Interviewer: The target is a BadM/Rrf2 family transcriptional regulator from Halanaerobium.

Its sequence is: MEISSQARYGLRALMYIAASEGSQAIPLREIAEKQNISERYLEQLFAKLKKADLVKGIRGAHGGYLLNQSPEEITAADILKVLEGPVISEQGPEKISSEAEIYKKAAYELWNGLENLIFKHLAAITLADLSKRAAEIKANNSDGYIYHI

The starting nanobody, numbered sequentially like the target, is: EVQVVESGGGLVQPGGSLRLSCAASGFGFDFSLAIVAWYRQAPGNQHERVAIIAINGSAYYRDSVKGRFTISRDNAKNTGYLQMNSLKSEDTAVYYCATRLIGIRPSEKNERYWGQGTQVTVSS

Designer: All structures and binding changes here are computed predictions, not measurements.

Interviewer: Does the nanobody's G103R variant bind more tightly than the starting design?

Designer: No, it is predicted to bind far less tightly. Gly103, in the binder's CDR3 loop, hydrogen-bonds through its backbone to target Lys81. With arginine, no reliable binding arrangement emerges. A large side chain may crowd this close approach, and a positive charge beside lysine could add repulsion.

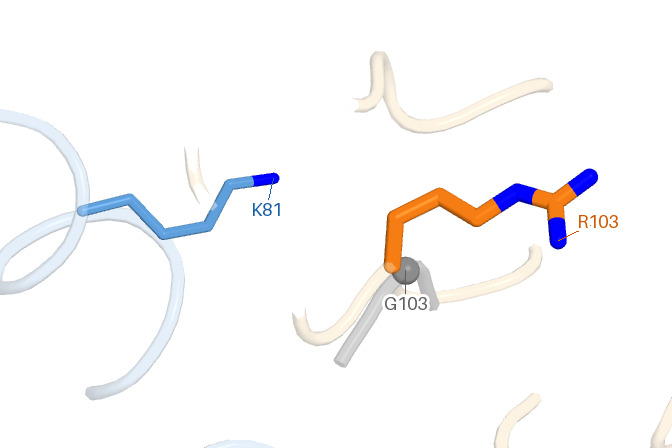
G103R is shown with the old residue in gray, the new side chain in orange and target Lys81 in blue. Here and below, any dashes link polar atoms that lie close in one sampled model; the text counts only contacts that most of the models share.

Interviewer: Does the variant with R100N, I104L and N110R hold on more tightly?

Designer: Seemingly not; its predicted grip loosens greatly. In the original CDR3, Arg100 hydrogen-bonds to target Gln69 and the Glu73 backbone, Ile104 rests against target Lys120, and Asn110 hydrogen-bonds to target Asp78. The variant cannot be placed with confidence, and no single substitution can be blamed.

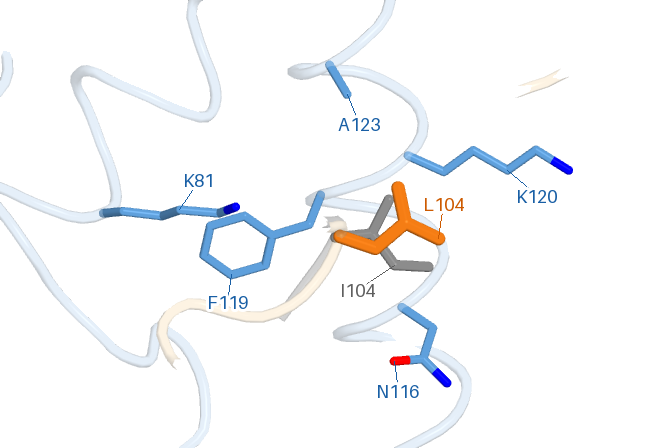
I104L is shown with target Lys81, Asn116, Phe119, Lys120 and Ala123.

Interviewer: I35V, Y60Q and R100S: keep or toss?

Designer: Toss; predicted binding worsens sharply. Binder Ile35, in CDR1, only grazes the target, but Tyr60, in CDR2, lies against target Glu72 and Ala128 and hydrogen-bonds to Asp129. Losing that ring or shortening binder Arg100 could be costly, though the new contacts are uncertain.

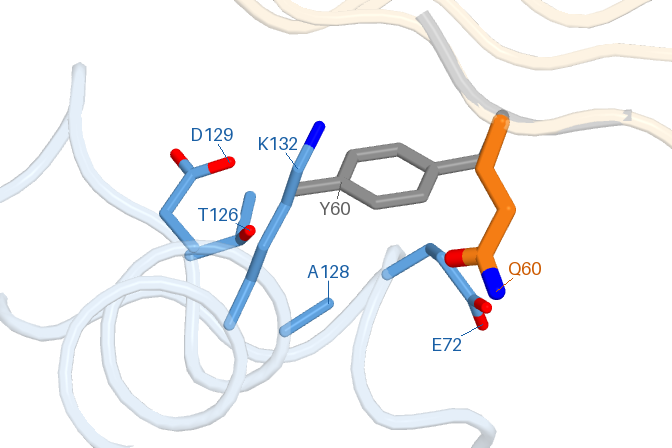
Y60Q is overlaid on the earlier design's pose, near target Glu72, Ala128 and Asp129.

Interviewer: If N56H, Y60R and I104W were made, would binding suffer?

Designer: Yes, severely, according to the prediction. Binder Asn56, in CDR2, hydrogen-bonds to target Asp129 and the Ala124 backbone. Replacing it along with binder Tyr60 and Ile104 alters contact points in both CDR2 and CDR3, and leaves no dependable complex to show which matters most.

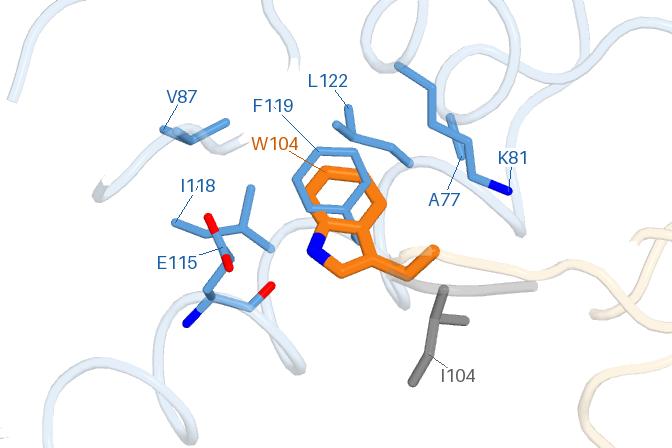
I104W is overlaid on the earlier design's pose, near target Lys81, Ile118 and Phe119.

Interviewer: True or false: N56F alone would favor binding.

Designer: False; it is predicted to disfavor binding strongly. Phenylalanine cannot reproduce asparagine's side-chain hydrogen bonds, and its ring may be too bulky beside target Ala124 and Asp129. That is an inference, since the variant's placement is unresolved.

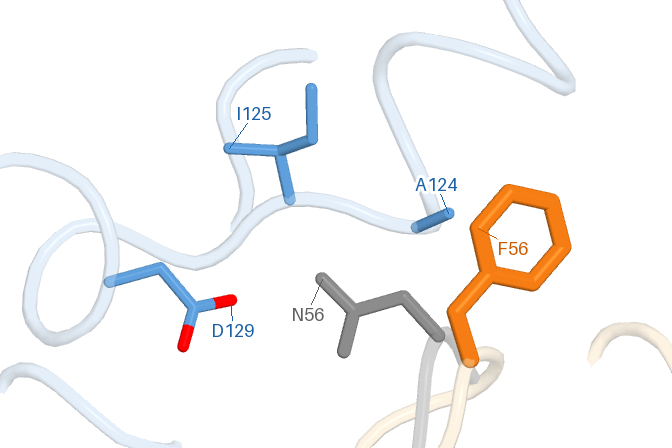
N56F is shown with target Ala124, Ile125 and Asp129.

Interviewer: Does R100G bind more tightly than the working design, still the starting sequence?

Designer: No, far less tightly in the prediction, with no clear bound arrangement. Glycine removes the whole side chain that reaches target Gln69 and Glu73. The cost could come from leaving that space empty or loosening the base of CDR3, as much as from lost hydrogen bonds.

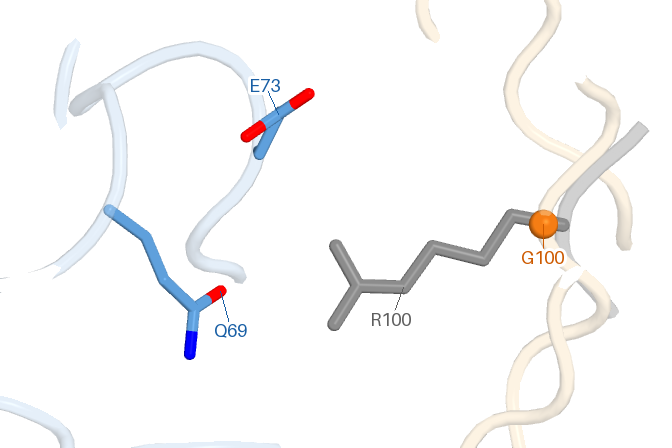
R100G is shown with target Gln69 and Glu73.

Interviewer: Does G103I hold on more tightly?

Designer: Seemingly not; its modelled grip is much weaker, and its position on the target is uncertain. Uncharged isoleucine fares like arginine, so charge alone is an unlikely explanation. The backbone bond to target Lys81 may depend on glycine's small size or conformational freedom.

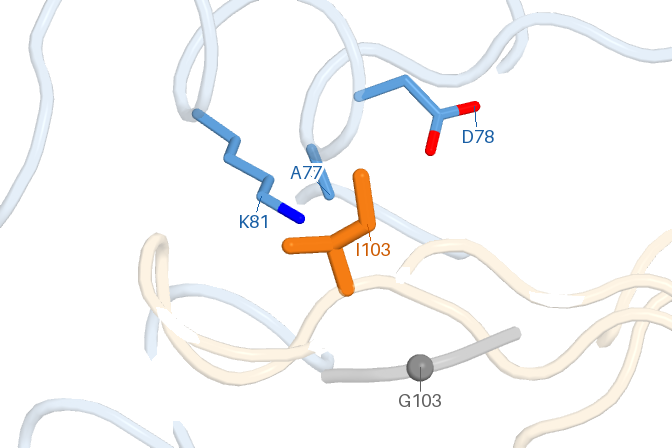
G103I is shown with target Ala77, Asp78 and Lys81.

Interviewer: S107G: keep or toss?

Designer: Keep; predicted binding improves, and this becomes the working design. Neither serine nor glycine at this CDR3 position contacts the target steadily. Nearby, binder Arg105 gains a hydrogen bond to target Asn116, while binder Pro106 loses contact with target Gly85 and Phe119. Glycine may help indirectly by letting the loop settle differently.

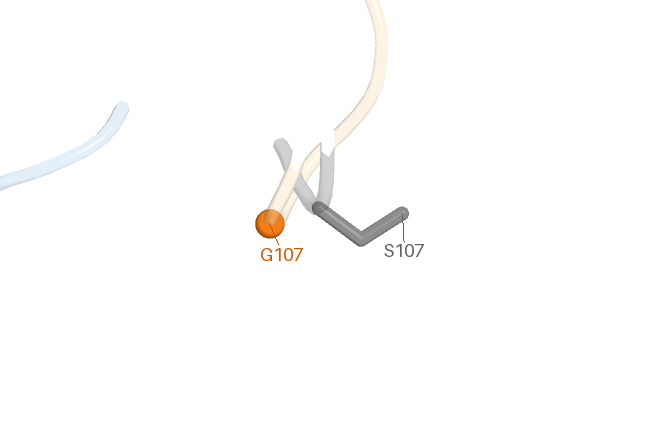
S107G is shown with no target residue close enough to draw.

Interviewer: If I35N, I104Q and P106I were added, would binding suffer?

Designer: Yes, predicted binding drops steeply. Binder position 35 still only brushes the target. Gln104 keeps isoleucine's contact with target Phe119 but loses Lys120, while Ile106 touches target Lys81 and Gly85 as well as Pro86. Binder Arg100 gains a salt bridge to target Asp78 but loses Gln69. Binder Asn56 also loses its backbone-to-backbone bond with target Ala124, and binder Ile102 leaves target Thr75. The new contacts apparently cannot offset these losses.

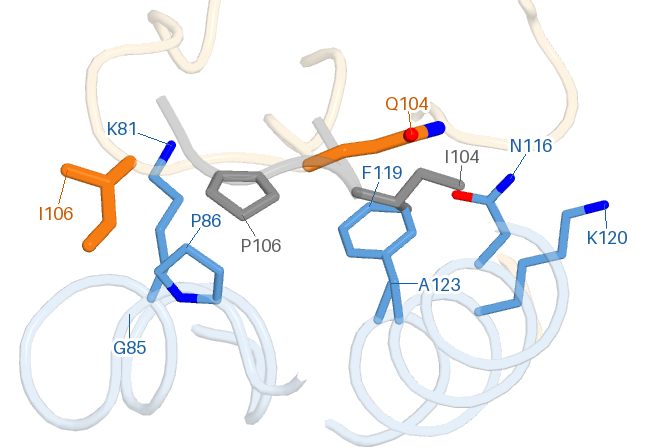
I104Q and P106I are shown with target Lys81, Gly85, Pro86, Phe119 and Lys120.

Interviewer: True or false: I35T, I55V and I102Q would favor binding.

Designer: False; they are predicted to disfavor it heavily. On the binder, Thr35 loses isoleucine's faint contacts, and Val55, in CDR2, keeps target Ala124 but loses Ala123. Gln102 retains isoleucine's packing and adds hydrogen bonds to target Thr75 and Asp78. Again, binder Arg100 pairs with target Asp78 while the backbone-to-backbone bond to Ala124 disappears. Extra polar contacts may not compensate for a poorer fit against those alanines.

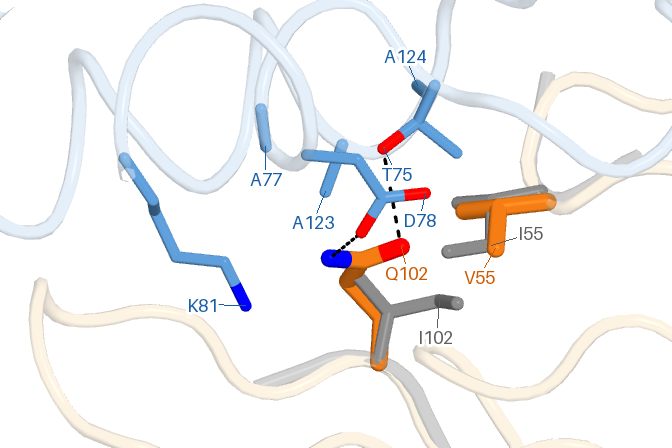
I102Q and I55V are shown with target Thr75, Asp78, Ala123 and Ala124.

Interviewer: Does the variant with A54W, Y60G and R105A bind more tightly?

Designer: No, its computed binding is far weaker, with no trustworthy placement. Tryptophan adds bulk where binder Ala54 skims target Ala124 and Thr126. The binder also gives up Tyr60's ring and the Arg105 side chain, which reaches target Asn112 and Asn116. These effects cannot be separated.

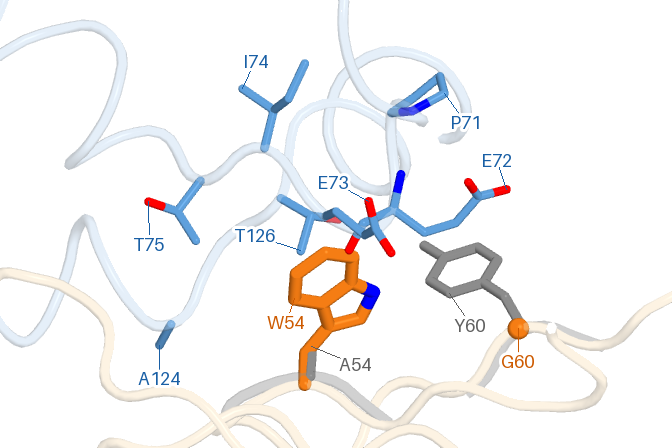
Y60G and A54W are overlaid on the earlier design's pose, near target Glu72, Ala124 and Thr126.

Interviewer: Do I35K, I102V and R105Y give a tighter hold?

Designer: Seemingly not; the predicted hold slackens greatly. Lysine puts a charge at a lightly touching position, valine shortens the side chain against target Thr75 and Ala123, and tyrosine replaces the partner of target Asn112 and Asn116. Without a credible complex, the cause stays open.

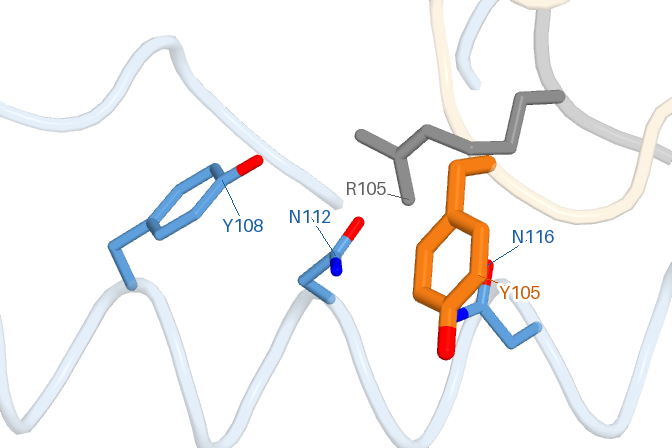
R105Y is shown with target Tyr108, Asn112 and Asn116.

Interviewer: I55W, R100N and P106W: keep or toss?

Designer: Toss; expected binding is much worse. Binder Ile55 sits against target Ala123 and Ala124, and binder Pro106 against target Pro86. Tryptophans might crowd these spots, and asparagine might poorly fill arginine's place beside target Glu73, but the new geometry is uncertain.

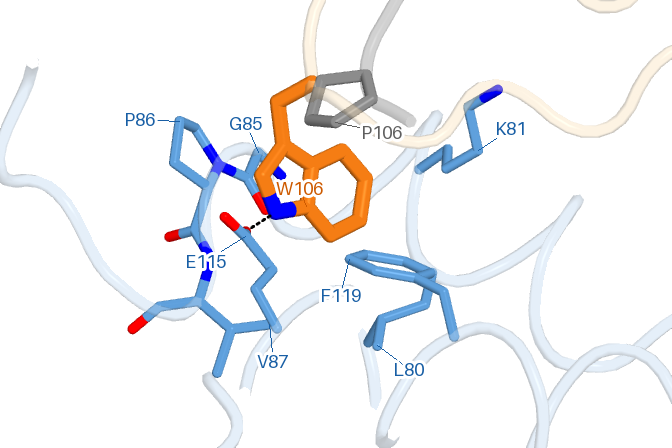
P106W is shown with target Lys81, Gly85, Pro86 and Phe119.

Interviewer: If E108D were made, would binding suffer?

Designer: Yes, predicted binding suffers greatly, and no convincing complex forms in the model. Binder Glu108, in CDR3, hydrogen-bonds to target Lys81 through its backbone. Aspartate keeps both that backbone and the charge, so the contacts do not explain this result.

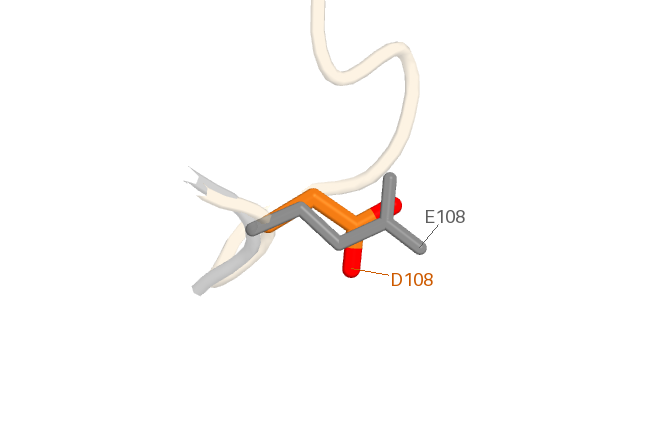
E108D is shown with no target residue near enough to draw.

Interviewer: True or false: relative to the working design, N56S, R100L and R105G would favor binding.

Designer: True; predicted binding improves greatly, and all are carried forward. Binder Ser56 keeps asparagine's hydrogen bonds and packing with target Ala124, but drops Asp129. Leu100 trades arginine's hydrogen bonds for packing against target Glu73. Gly105 makes no steady contact, giving up target Asn112 and Asn116, and binder Arg49 loses its salt bridge to target Glu73.

Serine may fit where rings do not, and leucine may supply nonpolar bulk that glycine, serine and asparagine lack. No substitution can take the credit alone.

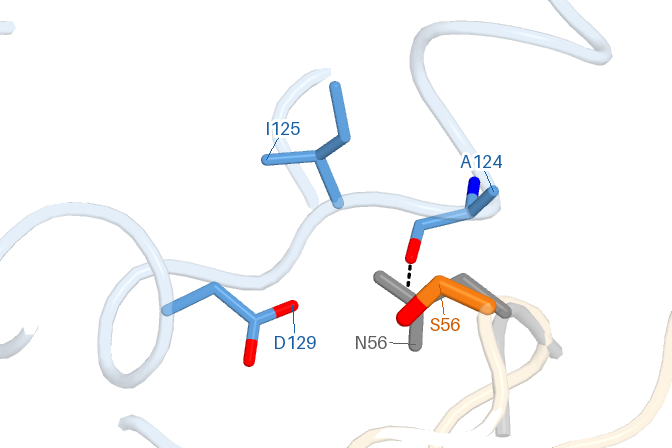
N56S is shown with target Ala124, Ile125 and Asp129.

Interviewer: Which design is best overall?

Designer: The one carrying N56S, R100L, R105G and S107G, which is predicted to bind far better than the start.

Its sequence is: EVQVVESGGGLVQPGGSLRLSCAASGFGFDFSLAIVAWYRQAPGNQHERVAIIAISGSAYYRDSVKGRFTISRDNAKNTGYLQMNSLKSEDTAVYYCATLLIGIGPGEKNERYWGQGTQVTVSS

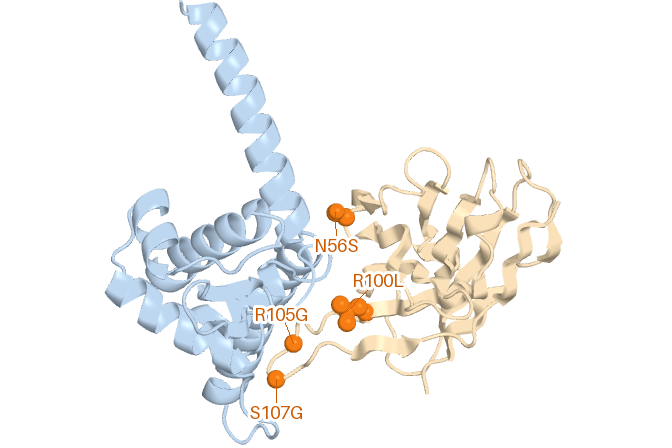
The final complex shows the target in pale blue, the binder in pale orange and the substituted side chains as orange spheres.

Interviewer: What does this target want from a binder?

Designer: The predictions favor moderately sized nonpolar side chains at binder positions 55 and 102 against the target's Thr75, Ala123 and Ala124 patch, at 104 against Phe119 and Lys120, and at 35, 52 and 100 beside Glu73. They also favor polar partners for the target's acids: binder Arg49 for Glu72, Tyr39 and Arg112 for Glu73, Asn110 for Asp78, and Ser58 and aromatic Tyr60 for Asp129. Most of these preferences rest on modelled contacts or combined substitutions.

On the binder, the predictions further favor a small polar residue at 56, glycine at 103 and 107, and glutamate at 108, with backbone bonds to target Ala124 and Lys81 intact. They disfavor rings at 56, bulk at 103, stripping the side chain from 100 and shortening 108, and they give no reason to add hydrogen bonds at the expense of a close fit.